# A minibinder series against ribosomal protein bS6

The starting design is a 92-residue minibinder set against bS6, a protein of the small ribosomal subunit, here from Alphaproteobacteria. All structures and binding effects described here come from structure prediction, not from experiments.

Target sequence: MYYENVFIFSGQLSQKSADDKLEESLEVIKKSGGKILKKESWGLRDLAYKIKKNSKGYYYMINCECKSSAFEEFHTKVKQDLSFLRFLNIKIKEVNKEASMLSESSEK

Starting binder sequence: QLELAKRFEPILVIILGRQVRRNIEYDLREGPEKDRPELERLLSELEAALAVYKRTGSPVAAVRIMRAVKEYSRKFKVEFVFSGPIEEFLNQ

Folding the sequences together gives this model.
């Protein structure tokens, strides 16, 4: 099964710490037998509302091939980790080969 | 429903809407002919709602996007996992 995933981490982290937190999240997927197909950093962005007292967040997008059970740990992380603000997993039919969707539409 | 839509993260609404659009486009190319009328209707509604939402940020357009997303997910067995207000909307 192919998935598109978005992760949002606390904007209070350094860029390096946010990158490290993404790599931790990718290891969760890999340990469940998943394969990372695409990885994009969308940068530090303003949030529409404060989340866990954060006004900014680091956005990452990844595509993977895995079982949906690989994402169960992320429900726990959102509840227990103050740096883990939001996540999104969408089952997809095919991996998008194009560049970031954010640089196309949302910046206009 | 509309009050909940005011709390959606716009970036996540757009990402979800665009990805569901891509899934519908794939199904129109590769899926059975019998599904075409329903898929074309969903695609049309989703594209119209996305266009309005990208231009205006309207919570009404966001509700239209999420209703199309929910209908597609239910009828074509495609799962989404979210946190926050979008999850609340999709689970009602």
């Amino acid at each position: 099964m192919y998935y598109e995933n978005v992760f949002i981490f606390s904007g209070q982290l350094s860029q390096k710490s946010a990158d490290d937190k993404l790599e931790e999240s990718l290891e969760v997927i890999k340990k469940s037998g998943g394969k990372i197909l695409k990885k994009e950093s969308w940068g530090l962005r303003d949030l529409a509302y404060k989340i866990k007292k954060n006004s900014k967040g680091y956005y990452y997008m990844i595509n993977c091939e895995c079982k949906s059970s690989a994402f169960e740990e992320f429900h726990t992380k959102v509840k227990q980790d103050l740096s883990f603000l939001r996540f999104l997993n969408i089952k997809i039919k095919e991996v998008n080969k194009e560049a970031s969707m954010l640089s196309e539409s949302s910046e206009k | 429903q509309l009050e909940l839509a005011k709390r959606f993260e716009p970036i996540l609404v757009i990402i979800l809407g665009r990805q569901v659009r891509r899934n519908i486009e794939y199904d129109l190319r590769e899926g059975p002919e019998k599904d075409r009328p329903e898929l074309e209707r969903l695609l049309s509604e989703l594209e119209a709602a996305l266009a309005v939402y990208k231009r205006t940020g309207s919570p009404v357009a966001a509700v239209r996007i999420m209703r199309a997303v929910k209908e597609y997910s239910r009828k074509f067995k495609v799962e989404f996992v979210f946190s926050g207000p979008i999850e609340e909307f999709l689970n009602q």

The binder's second helix lies across the target's β-sheet. Its Leu12, Ile15 and Leu16 cover a hydrophobic patch that includes target Val6, Trp42, Leu88 and Ile90. Further along, binder Arg18, Asp27 and Arg29 form salt bridges with target Glu104, Lys93 and Glu94, respectively. Binder residues 79 to 83, which include a short strand, run along the sheet's edge and hydrogen bond to the backbone of target Phe87, Asn89 and Lys91.

Each candidate is built on and compared with the parent sequence, the best design up to that point.

## 1. Tyr26 and Val81

The first candidate has glutamine in place of Tyr26 and leucine in place of Val81. It ranks worse, and neither is kept. In the second helix, Tyr26 rests against target Lys93 and Glu94, while glutamine reaches only Lys93. On the strand, leucine trades target His75 for Phe71. Binder Arg18 also loses its salt bridge, and binder Asn23 its hold on target Lys93. Either mutation could be responsible.

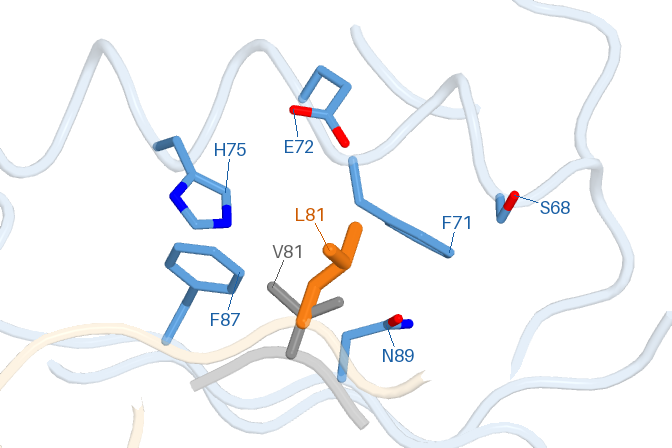
Leucine (orange) in place of binder Val81 (gray), with target residues including Phe71, His75, Phe87 and Asn89 in blue. These views use one predicted model apiece and draw its polar contacts as dashes; the text follows the consensus of the predictions, so the two can differ.

## 2. Ile15

With valine in place of Ile15, predicted affinity increases, and this becomes the parent sequence. Isoleucine reaches from the second helix to target Val6, Trp42 and Met101, whereas valine, one carbon smaller, retains only Trp42. The shorter side chain may let the helix sit more comfortably, though the contacts alone do not explain the gain.

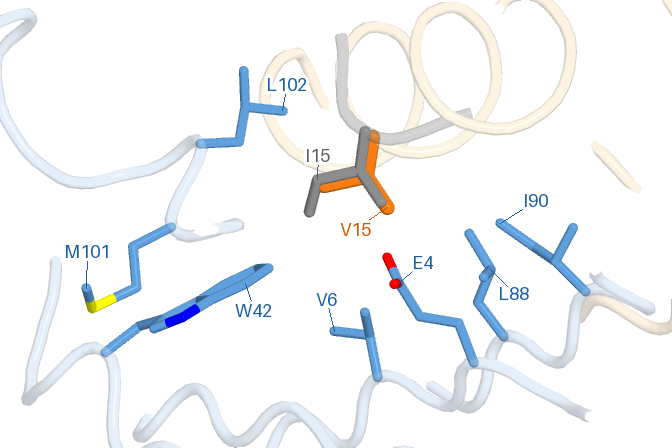
Valine in place of binder Ile15, near target Val6, Trp42, Leu88 and Met101.

## 3. Glu87

Arginine in place of Glu87 leaves predicted affinity about the same and is not adopted. Glutamate, in the binder's fifth helix, only grazes target His75, while arginine settles against it. Tolerance of a charge reversal suggests that this position is peripheral.

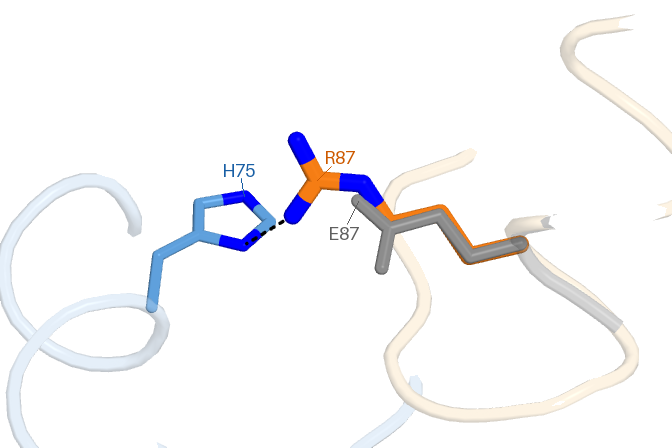
Arginine in place of binder Glu87, beside target His75.

## 4. Phe80 and Val81

This candidate carries isoleucine in place of Phe80 and arginine in place of Val81. It scores above the parent sequence, so both strand mutations are carried forward. Isoleucine covers target Ile90, as phenylalanine does. Arginine preserves the backbone pairing with target Asn89, adds a hydrogen bond to that residue, and lies against target Phe71 and Asn89 instead of Phe87. Nearby, binder Glu79 gains a hydrogen bond to target Tyr3. The benefit cannot be assigned to either mutation alone.

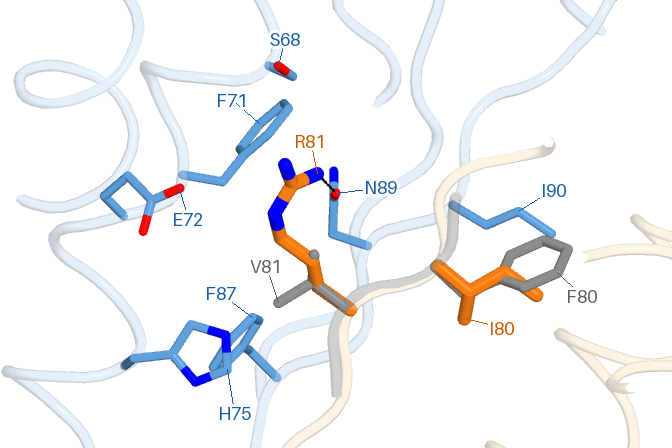
Isoleucine and arginine in place of binder Phe80 and Val81, with target Phe71, Phe87, Asn89 and Ile90.

## 5. Tyr26

Aspartate in place of Tyr26 is expected to reduce affinity, and tyrosine stays. The ring spans target Lys93 and Glu94, whereas aspartate keeps the lysine contact but brings a negative charge close to the glutamate. Repulsion is a plausible cost. Binder Asn23 also lets go of target Lys93, as in candidate 1, suggesting that the ring helps seat this end of the helix.

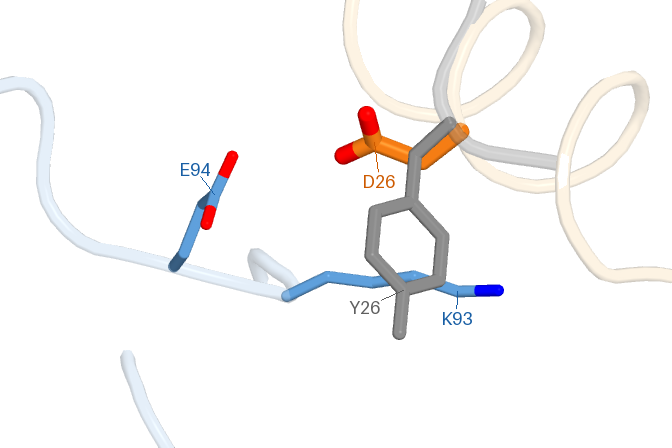
Aspartate in place of binder Tyr26, beside target Lys93 and Glu94.

## 6. Phe82

With tyrosine in place of Phe82, the candidate ranks level with the parent sequence, which is retained. Either ring extends from the strand onto target Leu88, and binder Leu16 now touches that residue too. The added hydroxyl finds no hydrogen-bond partner on the target.

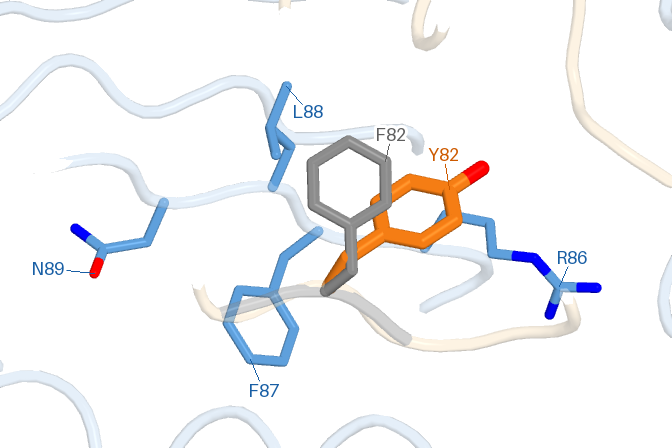
Tyrosine in place of binder Phe82, with target Arg86, Phe87 and Leu88.

## 7. Arg81

Methionine in place of Arg81 makes no clear difference to predicted affinity, so arginine remains. Methionine gives up the side-chain contacts with target Phe71 and Asn89, but the backbone hydrogen bond to Asn89 survives. Strand pairing may therefore matter more here than anything specific to arginine.

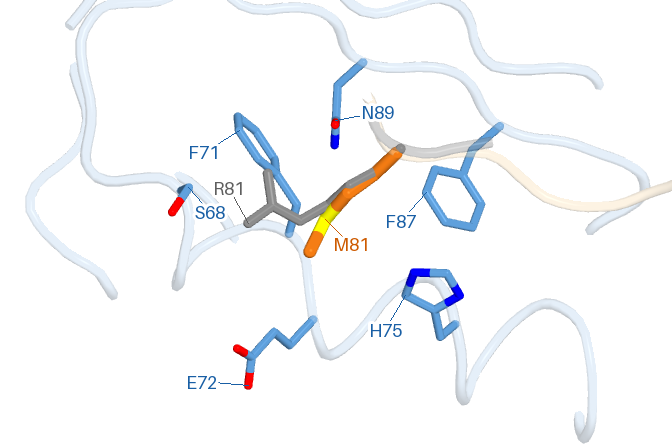
Methionine in place of binder Arg81, near target Phe71, His75 and Asn89.

## 8. Ser83

Valine in place of Ser83 gives a comparable predicted binder and is set aside. Serine, in the loop after the strand, touches target Val78 and hydrogen bonds to the backbone of target Phe87. Valine loses that bonding and leans on target His75 and Val78, while binder Val15, Leu16 and Phe82 pick up contacts. The added packing may offset the polar loss.

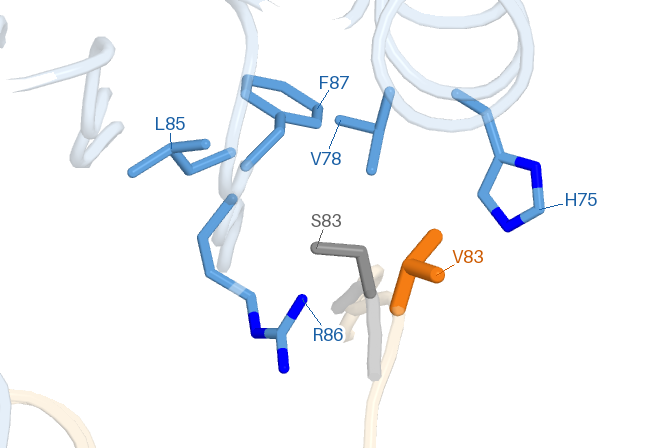
Valine in place of binder Ser83, with target His75, Val78 and Phe87.

## 9. Glu9 and Phe82

Here tyrosine in place of Glu9 accompanies tyrosine in place of Phe82. Predicted affinity decreases, and both are dropped. From the loop before the second helix, Glu9 hydrogen bonds to target Tyr49 and forms a salt bridge with target Arg86. Tyrosine makes neither interaction, although it lies along target Leu47, Ala48, Tyr49 and Ile51. Binder position 82 still meets target Leu88. Because that mutation alone is neutral in candidate 6, the loss of Glu9 is the likelier cause.

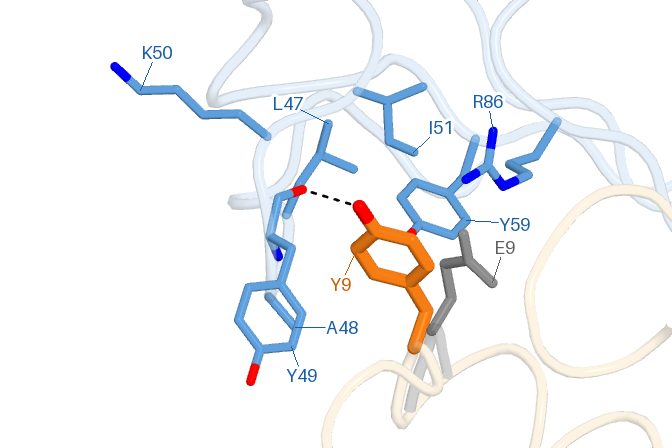
Tyrosine in place of binder Glu9, with target Leu47, Ala48, Tyr49, Ile51 and Arg86.

## 10. Val20

Arginine in place of Val20 yields a poorer predicted binder and is not kept. Valine, in the second helix, has only glancing contact with target Ile90. Arginine reaches the backbone of target Lys91 and hydrogen bonds to it, but binder Ile80 loses target Ile90, and binder Arg81 loses its side-chain bond to target Asn89. The long, charged residue may disturb the neighbouring binder strand.

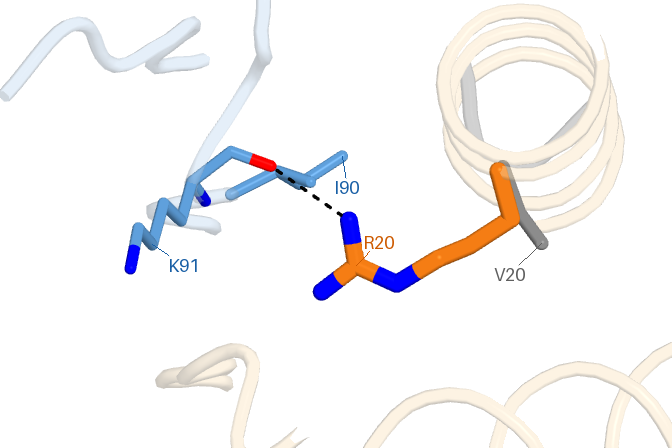
Arginine in place of binder Val20, beside target Ile90 and Lys91.

## 11. Phe8

Predicted affinity holds steady with tryptophan in place of Phe8, and the parent sequence stands. In this loop, phenylalanine just brushes target Tyr49, and the larger indole only skims target Ala48 and Tyr49. Neither ring engages closely, which may be why extra aromatic surface brings no benefit.

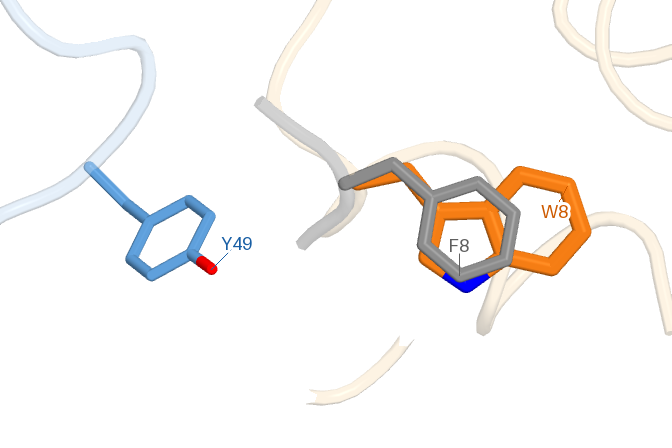
Tryptophan in place of binder Phe8, near target Tyr49.

## 12. Arg81

Glutamate in place of Arg81 ranks about equal to the parent sequence and is not adopted. The side chain shifts from target Phe71 and Asn89 to His75 and Phe87, with the backbone bond to Asn89 intact. Positive, neutral and negative residues all fare similarly here, so charge seems unimportant.

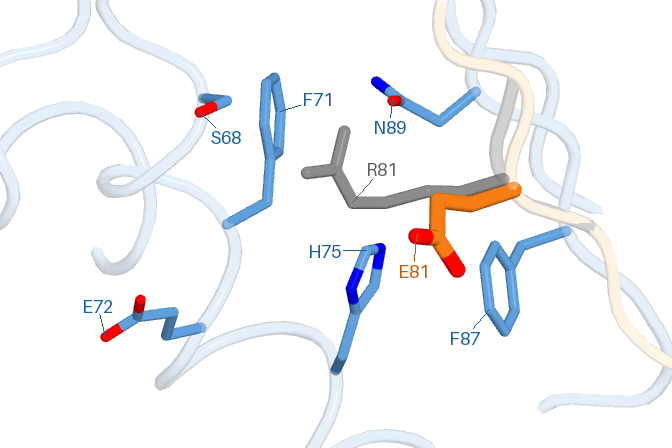
Glutamate in place of binder Arg81, with target Phe71, His75, Phe87 and Asn89.

## 13. Glu87

Aspartate in place of Glu87 is expected to leave affinity essentially unchanged, and glutamate stays. The shorter acid loses the faint touch on target His75 and has no consistent partner. As in candidate 3, this fifth-helix position appears to contribute little.

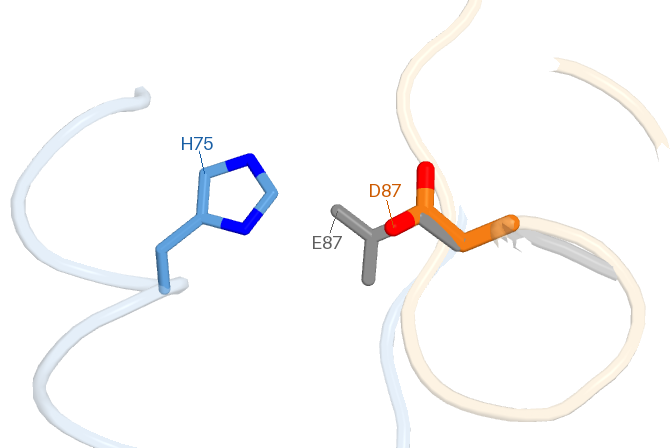
Aspartate in place of binder Glu87, with target His75.

## 14. Leu12

Proline in place of Leu12 is expected to enhance affinity and enters the parent sequence. Leucine sits against target Val6, Ile8 and Leu88, while proline scarcely reaches Leu88. Along the helix, however, binder Val15, Leu16 and Arg18 gain contacts with target Val6, Leu88 and Met101, respectively, although binder Arg81 and Ser83 lose some packing. Proline usually disrupts helices but is often tolerated in the first turn, where this one lies. It may stiffen the start of the helix or let the following turns settle closer.

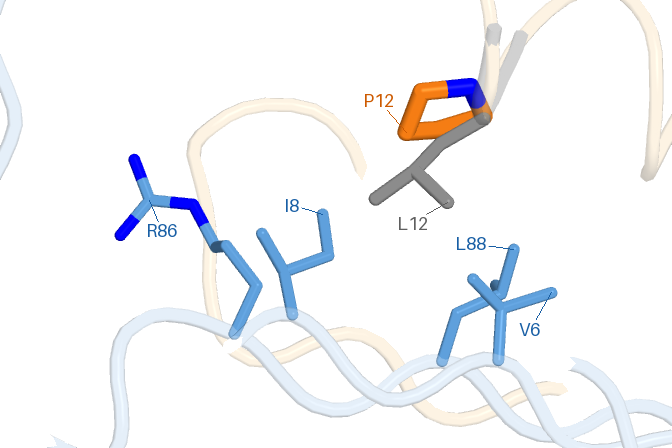
Proline in place of binder Leu12, with target Val6, Ile8, Arg86 and Leu88.

## 15. Phe82

The candidate with alanine in place of Phe82 ranks better and becomes the parent sequence. Phenylalanine lies against target Arg86 and Leu88, whereas alanine makes only slight contact with target Phe87 and Leu88. Meanwhile binder Glu9 leaves target Tyr49 and Arg86 for Leu47 and Ala48, hydrogen bonding to the Ala48 backbone. With tyrosine neutral here on an earlier parent sequence, removing the ring altogether may relieve crowding, but the contacts do not establish this.

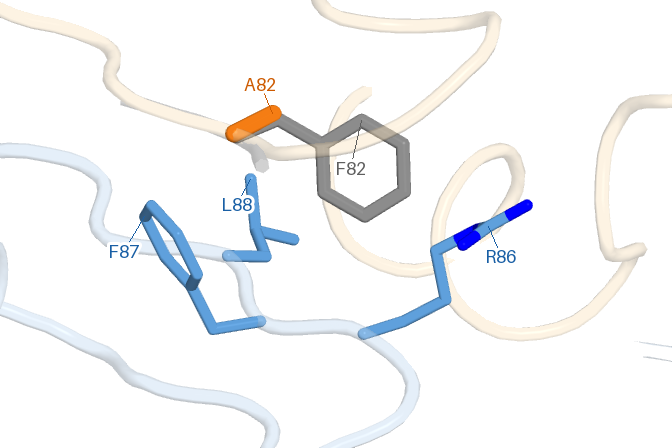
Alanine in place of binder Phe82, beside target Arg86, Phe87 and Leu88.

## 16. Gln19

Serine in place of Gln19 scores on a par with the parent sequence and is not carried forward. Both residues hydrogen bond from the second helix to target Glu4 and touch target Ile90. Serine loses the packing against target Glu4 and Ile92, suggesting that glutamine's extra reach is dispensable.

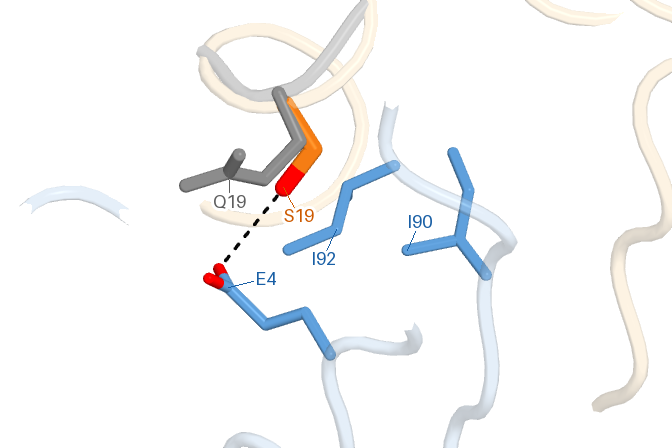
Serine in place of binder Gln19, with target Glu4, Ile90 and Ile92.

## The final design and what the target favors

Candidate 15 is the best overall, with this sequence: QLELAKRFEPIPVIVLGRQVRRNIEYDLREGPEKDRPELERLLSELEAALAVYKRTGSPVAAVRIMRAVKEYSRKFKVEIRASGPIEEFLNQ

It differs from the start by Pro12, Val15, Ile80, Arg81 and Ala82. It ranks far better than the starting design, and its interface is predicted with confidence.

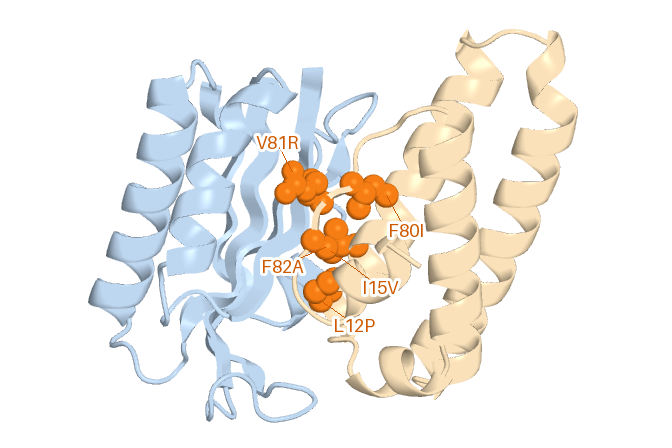
The whole final complex, with the target in pale blue, the binder in pale orange and the side chains that differ from the start as orange spheres.

Over the target's sheet, the predictions favor hydrophobic side chains of modest size. Binder Val15, Leu16 and Ile80 together cover target Val6, Trp42, Leu88 and Ile90, with binder Ile11 against target Trp42 and Tyr59. Proline at binder position 12, valine at 15 and alanine at 82 each outrank a larger residue, even though they touch less of the target when introduced.

Along the sheet's edge, the favored design pairs the backbone of binder residues 79, 81 and 83 with target Lys91, Asn89 and Phe87. The side chain at binder position 81 can vary widely, and positions 8, 19, 83 and 87 tolerate the substitutions tried.

Around this core, the predictions favor keeping binder Glu9 for hydrogen bonding near target Ala48, and binder Tyr26 against target Lys93 and Glu94. Binder Asn23 and the salt-bridging Arg18, Asp27 and Arg29 complete this polar rim, though none is varied directly. The changes to avoid, on these predictions, are an aromatic replacement for binder Glu9, a long charged residue at binder position 20, and an acid at binder position 26, next to target Glu94.